The target is a DUF4783 domain-containing protein from a Saprospiraceae bacterium.

Target sequence: MKTLLLSFVVVTSLAVDQNMESIYQAMSSGQVDQLLAQMDDQIELHVLDHQTIYDKSLVRNHLQKFFQDHKPKSCQPIHKGANKSDETSFTIAKLTTEDGEYRVFFYFKQQGDKFLIQEMRIDQD

Starting nanobody, numbered sequentially along the chain: QVQLQESGGGLVQAGGSLRLSCAASGNTFGMFMMGWYRQAPGKEREFVAAIFQKHTDMYADSVKGRFTISRDNAKNTVYLQMNSLKPEDTAVYYCASIRRMYWGQGTQVTVSS

This is the structural model for those sequences.
Amino acid sequence: MKTLLLSFVVVTSLAVDQNMESIYQAMSSGQVDQLLAQMDDQIELHVLDHQTIYDKSLVRNHLQKFFQDHKPKSCQPIHKGANKSDETSFTIAKLTTEDGEYRVFFYFKQQGDKFLIQEMRIDQD
Amino acid sequence: QVQLQESGGGLVQAGGSLRLSCAASGNTFGMFMMGWYRQAPGKEREFVAAIFQKHTDMYADSVKGRFTISRDNAKNTVYLQMNSLKPEDTAVYYCASIRRMYWGQGTQVTVSS
């Protein structure tokens, strides 16, 4: 009984960590469709000094353009905050690209087993 | 660059209240995403509260219902109202600009039994 409960808790913790890691891996490899799959329908995207995008159908092209212009190498979280009972969190990540470093803000709302990105901001570091 | 200065810390008995202030000066771009973190001796710095432009205020579960973050944009100041304080709240409290991750110097809060 205790061993199964401990194994279940560890597996659950690893699954949550791997959902977050999936987003960072998608950023580090420029996998725009993987990011879109984890975005809420009411996404807010802000890239550098461009106007904020609220229409999810426009997000693909803006992120594709960003990754074409700034080929990613790695993405690592720097800081985070969370409210587990409200199932919300944010993170600041460092995105390293071939031409520089960028700071990425993510705001998440968890629904079941998924983290849904509700806001994403990319600023020059 | 923004400069953040915390104030309002001190010694208080359990069950008491304190209000922390974080005054910003210099370039205040990004002041619309601000937060409070804290660090107890021998522990890592942990998230306490955040205020955003378009999301509801966020609180760590350990402080929700007891702490309230707010801001006064005319004064470029962010506040943390801390009520029903517990000894576990003893820490150095840091104000942060979340977008840029600039930190203040911290203010000590000590809650005695």

All structures and binding effects here are computed predictions, and none has been measured in an experiment.

The binder's M101, in CDR3, rests against the target's H79 and I92. What does M101T do? Predicted stability is essentially unchanged, so the starting design remains the parent. Threonine gives up both contacts and instead touches and hydrogen-bonds to target R103, apparently an even trade.

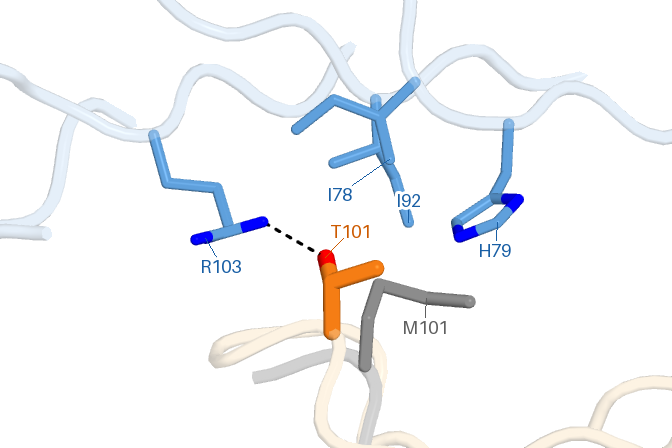
M101T is shown with the old side chain in gray, the new one in orange and target I78, H79, I92 and R103 in blue. Dashes in these pictures mark polar contacts in a single prediction; the discussion ignores those that don't recur across predictions.

In CDR2, F52 lies against the target's aromatic cluster of F90, F105 and Y107, while Y59 hydrogen-bonds through its backbone to target N83. How does F52M/Y59F fare? The pair is predicted to destabilize the complex and is dropped. F59 keeps the backbone bond, but M52 reaches only Y107. Lost aromatic packing is a plausible cause, though the two effects cannot be separated.

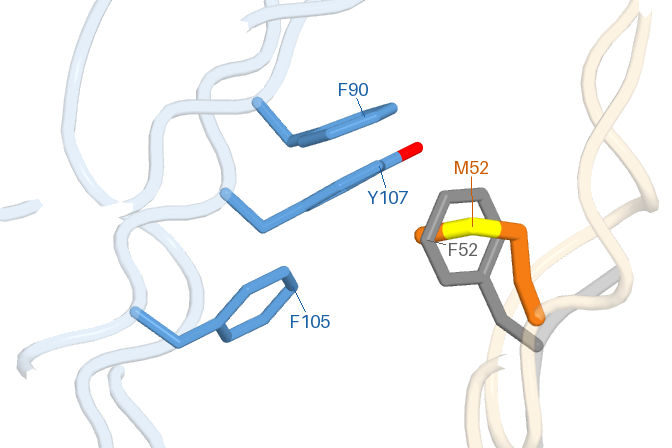
F52M is shown with target F90, F105 and Y107.

What if F52Y adds just a hydroxyl to the ring that meets target F90, F105 and Y107? This substitution is predicted to destabilize the complex, and the parent stays. Tyrosine touches F105 and hydrogen-bonds to target E119, but leaves F90 and Y107. The new polar bond probably does not repay the loss of contact with the cluster.

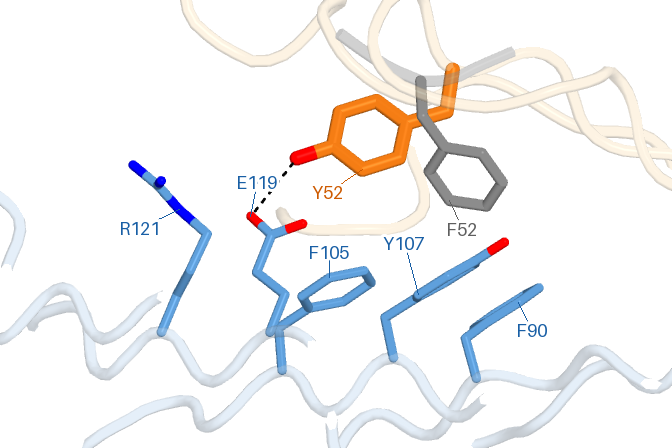
F52Y is shown with target F90, F105, Y107, E119 and R121.

Binder Y59 meets target N83 through its backbone. What follows from Y59W? The larger ring is predicted to destabilize the complex and is not kept. W59 touches N83 without the hydrogen bond, and the binder's Y37 and D61 lose their bonds to the backbone of target K80 and S85, respectively. The added bulk may disturb the fit along this stretch.

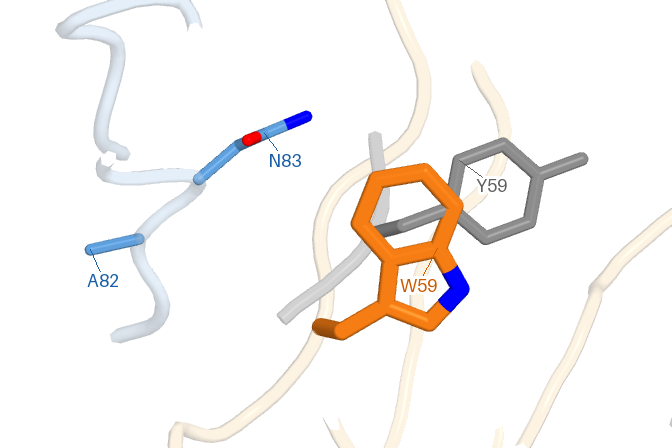
Y59W is shown with target A82 and N83.

Binder F52 contacts the aromatic cluster, and I98 in CDR3 contacts target F90, I92 and F105. What is the effect of F52W/I98L? Together they are predicted to destabilize the complex, so neither is carried forward. W52 loses F90, while L98 exchanges F105 for H79. The binder's H55 also loses its hold on target Y107 and E119, which suggests that tryptophan crowds CDR2, although this round does not isolate it.

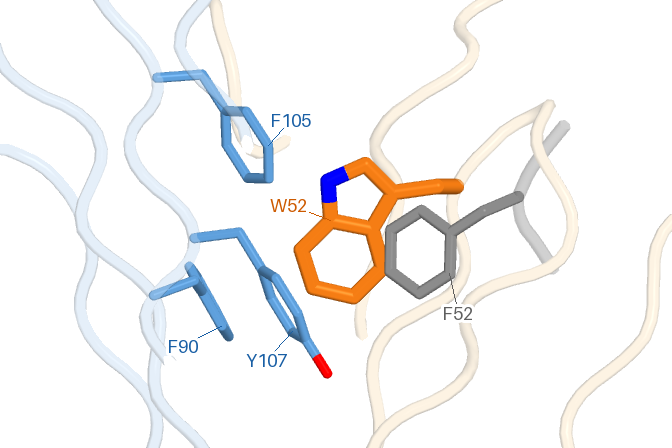
F52W is shown with target F90, F105 and Y107.

Q53 in CDR2 has no lasting contact with the target, and M101 touches target H79 and I92. How does Q53R/M101D compare with the parent? It is predicted to stabilize the complex and becomes the new parent. D101 touches target I78, while R53 sits near target R121, a pairing of like charges. These contacts do not explain the gain, and neither substitution can be credited alone.

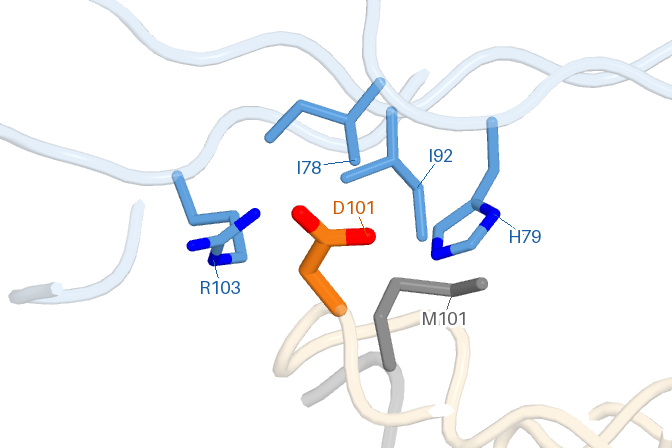
M101D is shown with target I78, H79, I92 and R103.

Binder F52 still meets the aromatic cluster, while A96 in CDR3 only grazes target H79. What comes of F52L/A96S? The parent is retained, because the pair is predicted to destabilize the complex. Leucine reaches the same target residues as phenylalanine, and serine makes no steady contact. A branched chain may fit the cluster less closely than a flat ring, but the serine could also be responsible.

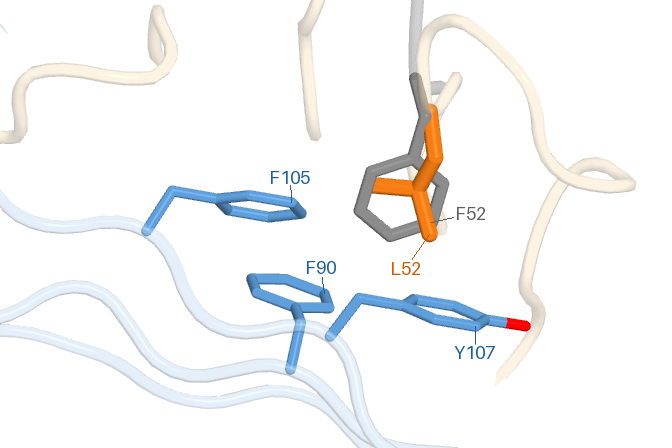
F52L is shown with target F90, F105 and Y107.

In the current parent, I98 touches target H79, F90 and I92, and its backbone hydrogen-bonds to H79. What does I98L do by itself? It is predicted to stabilize the complex and is carried forward. Leucine keeps the same packing partners, and although its own backbone bond goes, the binder's S97 and R100 now form backbone bonds to H79. Moving the side-chain branch farther from the backbone may let CDR3 settle better. The result also casts suspicion on tryptophan in the earlier F52W/I98L pair, though that had a different parent.

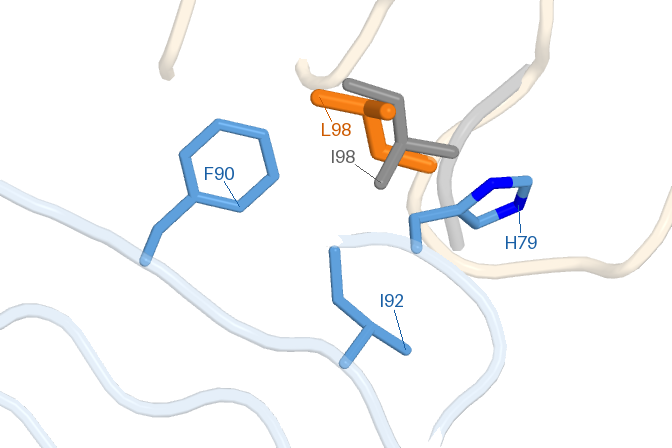
I98L is shown with target H79, F90 and I92.

M58 in CDR2 stretches across target A82, T88, S89, F90 and Y107, next to the cluster that binder F52 contacts. What happens with F52L/M58I? This combination is predicted to destabilize the complex and is set aside. L52 again keeps its partners, whereas I58 loses S89 and Y107 and picks up target N83. Either replacement could be weakening the packing around the target's aromatic rings.

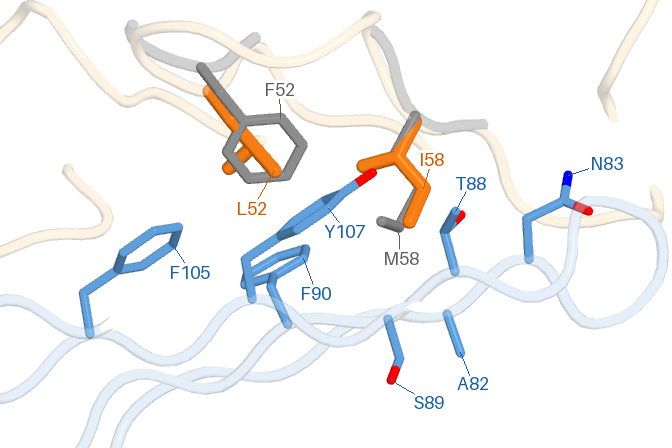
M58I and F52L are shown with target A82, N83, T88, S89, F90, F105 and Y107.

And if M58I alone replaces the methionine spanning those same target residues? It too is predicted to destabilize the complex, leaving the parent in place. Here isoleucine retains A82, T88, S89 and Y107 and gains N83, but misses F90. In both rounds it covers only part of methionine's footprint, so this surface probably suits a long, flexible side chain.

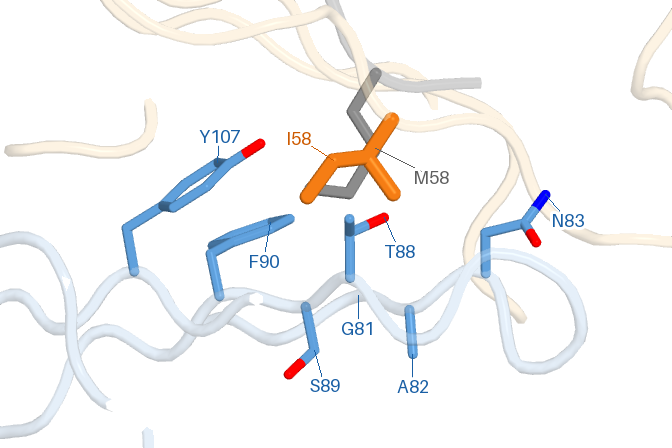
M58I is shown with target G81, A82, N83, T88, S89, F90 and Y107.

H55 in CDR2 leans on target Y107 and hydrogen-bonds to E119, while binder L98 touches target H79, F90 and I92. Where does H55R/L98I lead? It is predicted to destabilize the complex and is discarded. R55 forms a salt bridge with E119 and I98 recovers its backbone bond to H79, but binder F52 loses target Y107. Since L98I reverses a favorable substitution, it may account for the decline, and arginine's own effect remains unknown.

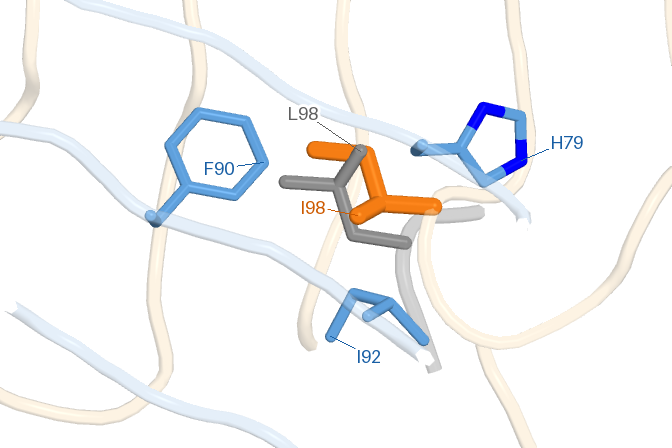
L98I is shown with target H79, F90 and I92.

Binder L98 lies against target H79, F90 and I92, and the backbone of binder R100 bonds to H79. What is the result of L98K/R100K? The two lysines are predicted to destabilize the complex severely, and the parent stands. K98 keeps I92 but leaves H79 and F90, ending up against the positively charged target R103. K100 touches target I78 and loses the backbone bond. Replacing a hydrophobic anchor with a charge that faces a like charge is the likeliest cause, though both substitutions may contribute.

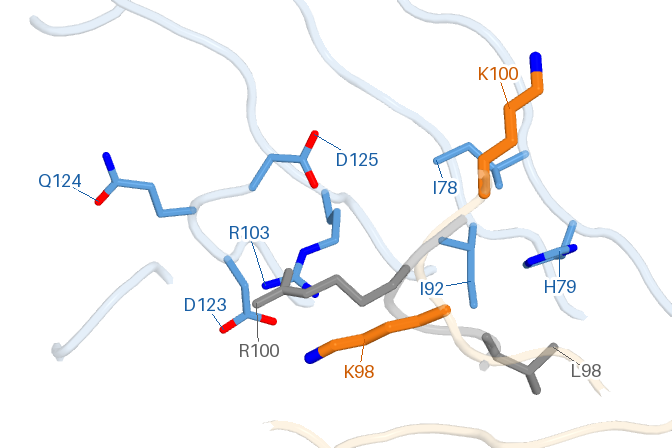
L98K and R100K are shown with target I78, H79, I92, R103, D123, Q124 and D125.

Both the lightly touching A96 and the backbone-bonded R100 of the binder meet target H79. How does A96S/R100K turn out? It is predicted to destabilize the complex and is not adopted. S96 has no stable contact, K100 bonds to the backbone of target Q124 instead of to H79, and binder D101 loses target I78. CDR3 may be losing its grip around H79. The decline is smaller than with L98K/R100K, consistent with K98 doing much of the damage there.

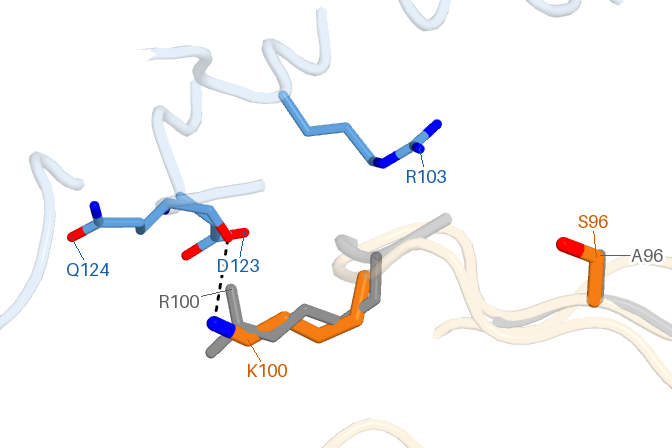
R100K and A96S are shown with target R103, D123 and Q124, with the old binder laid onto the new pose.

Binder F52 contacts the aromatic cluster, and binder R53 lies near target R121. What does F52M/R53E bring? The pair is predicted to destabilize the complex, so the parent is unchanged. Methionine reaches the whole cluster this time, but glutamate forms no salt bridge with R121 or any other steady contact, and binder L98 loses target I92. Losing the phenylalanine ring may again matter, though the charge reversal cannot be ruled out.

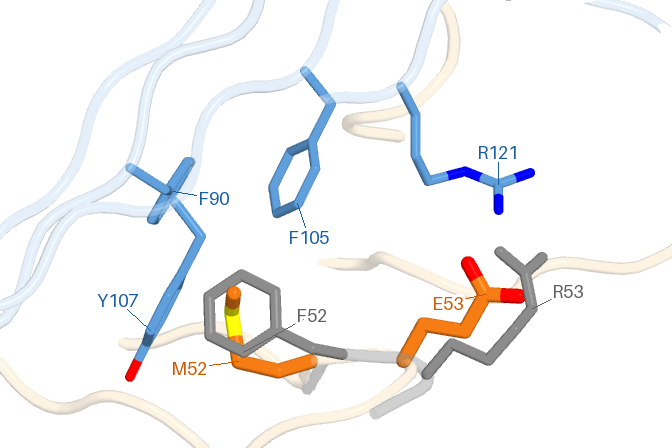
F52M and R53E are shown with target F90, F105, Y107 and R121.

R99 in CDR3 forms a salt bridge with target D123 while sitting close to target R121, and binder R100 bonds through its backbone to target H79. What is the effect of R99M/R100D? It is predicted to stabilize the complex and becomes the parent. M99 lies along target R103, V104, F105, R121 and D123. The backbones of M99 and D100 both bond to R103, and binder D101 gains a hydrogen bond to H79. Broader packing and less positive charge near the target's arginines probably outweigh the lost salt bridge, though each substitution's share is unknown.

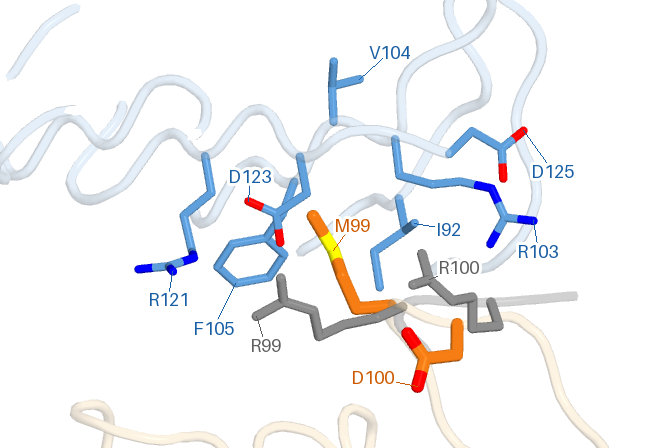
R99M and R100D are shown with target I92, R103, V104, F105, R121, D123 and D125.

Binder Y59 still holds target N83 by a backbone hydrogen bond. What does Y59R do? It is predicted to leave the complex about as stable as before and is not retained. Arginine preserves the bond that tryptophan lost, suggesting that backbone placement matters more here than an aromatic ring.

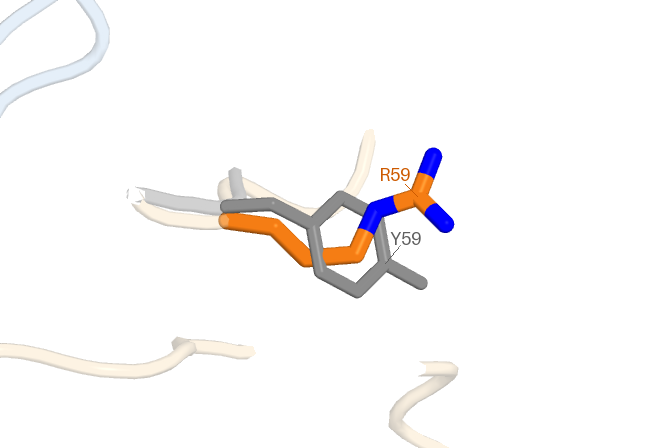
Y59R is shown with no target residue close enough to be drawn.

The best design overall carries Q53R/I98L/R99M/R100D/M101D and is predicted to form a far more stable complex than the starting nanobody, with a confidently modelled interface.

Final sequence: QVQLQESGGGLVQAGGSLRLSCAASGNTFGMFMMGWYRQAPGKEREFVAAIFRKHTDMYADSVKGRFTISRDNAKNTVYLQMNSLKPEDTAVYYCASLMDDYWGQGTQVTVSS

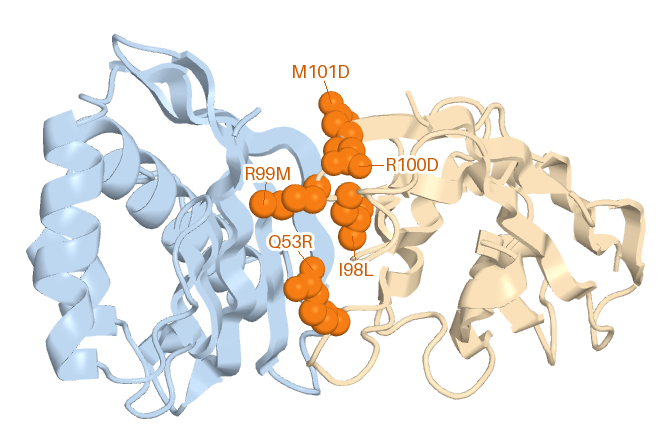
The whole final complex is shown with the target in pale blue, the binder in pale orange and the side chains that differ from the start as orange spheres.

What does this target want from a binder? The predictions favor hydrophobic coverage of the strands bearing its F90, I92, F105 and Y107. On the binder, that means phenylalanine at 52, flexible methionine at 58 and leucine at 98. Beside the target's R103 and R121, they favor M99 together with D100 over a pair of arginines. R53 and D101 are also favored as a pair, for reasons that are unclear.

Around this core, the modelled interface keeps salt bridges from binder K54 and K64 to target E44 and D86, and hydrogen bonds from binder Y37, H55 and D61 to target K80, E119 and the K84–S85 loop, respectively. Most of these were never varied. Binder position 59 appears to accept tyrosine or arginine, both of which keep the backbone bond to target N83.

The predictions argue against tyrosine at binder position 52, isoleucine at 58 and tryptophan at 59. On evidence from paired substitutions only, they also disfavor other replacements of F52, serine at 96, lysine at 100 and especially lysine at 98. A new hydrogen bond or salt bridge is no guarantee of a predicted gain when it comes at the cost of hydrophobic packing.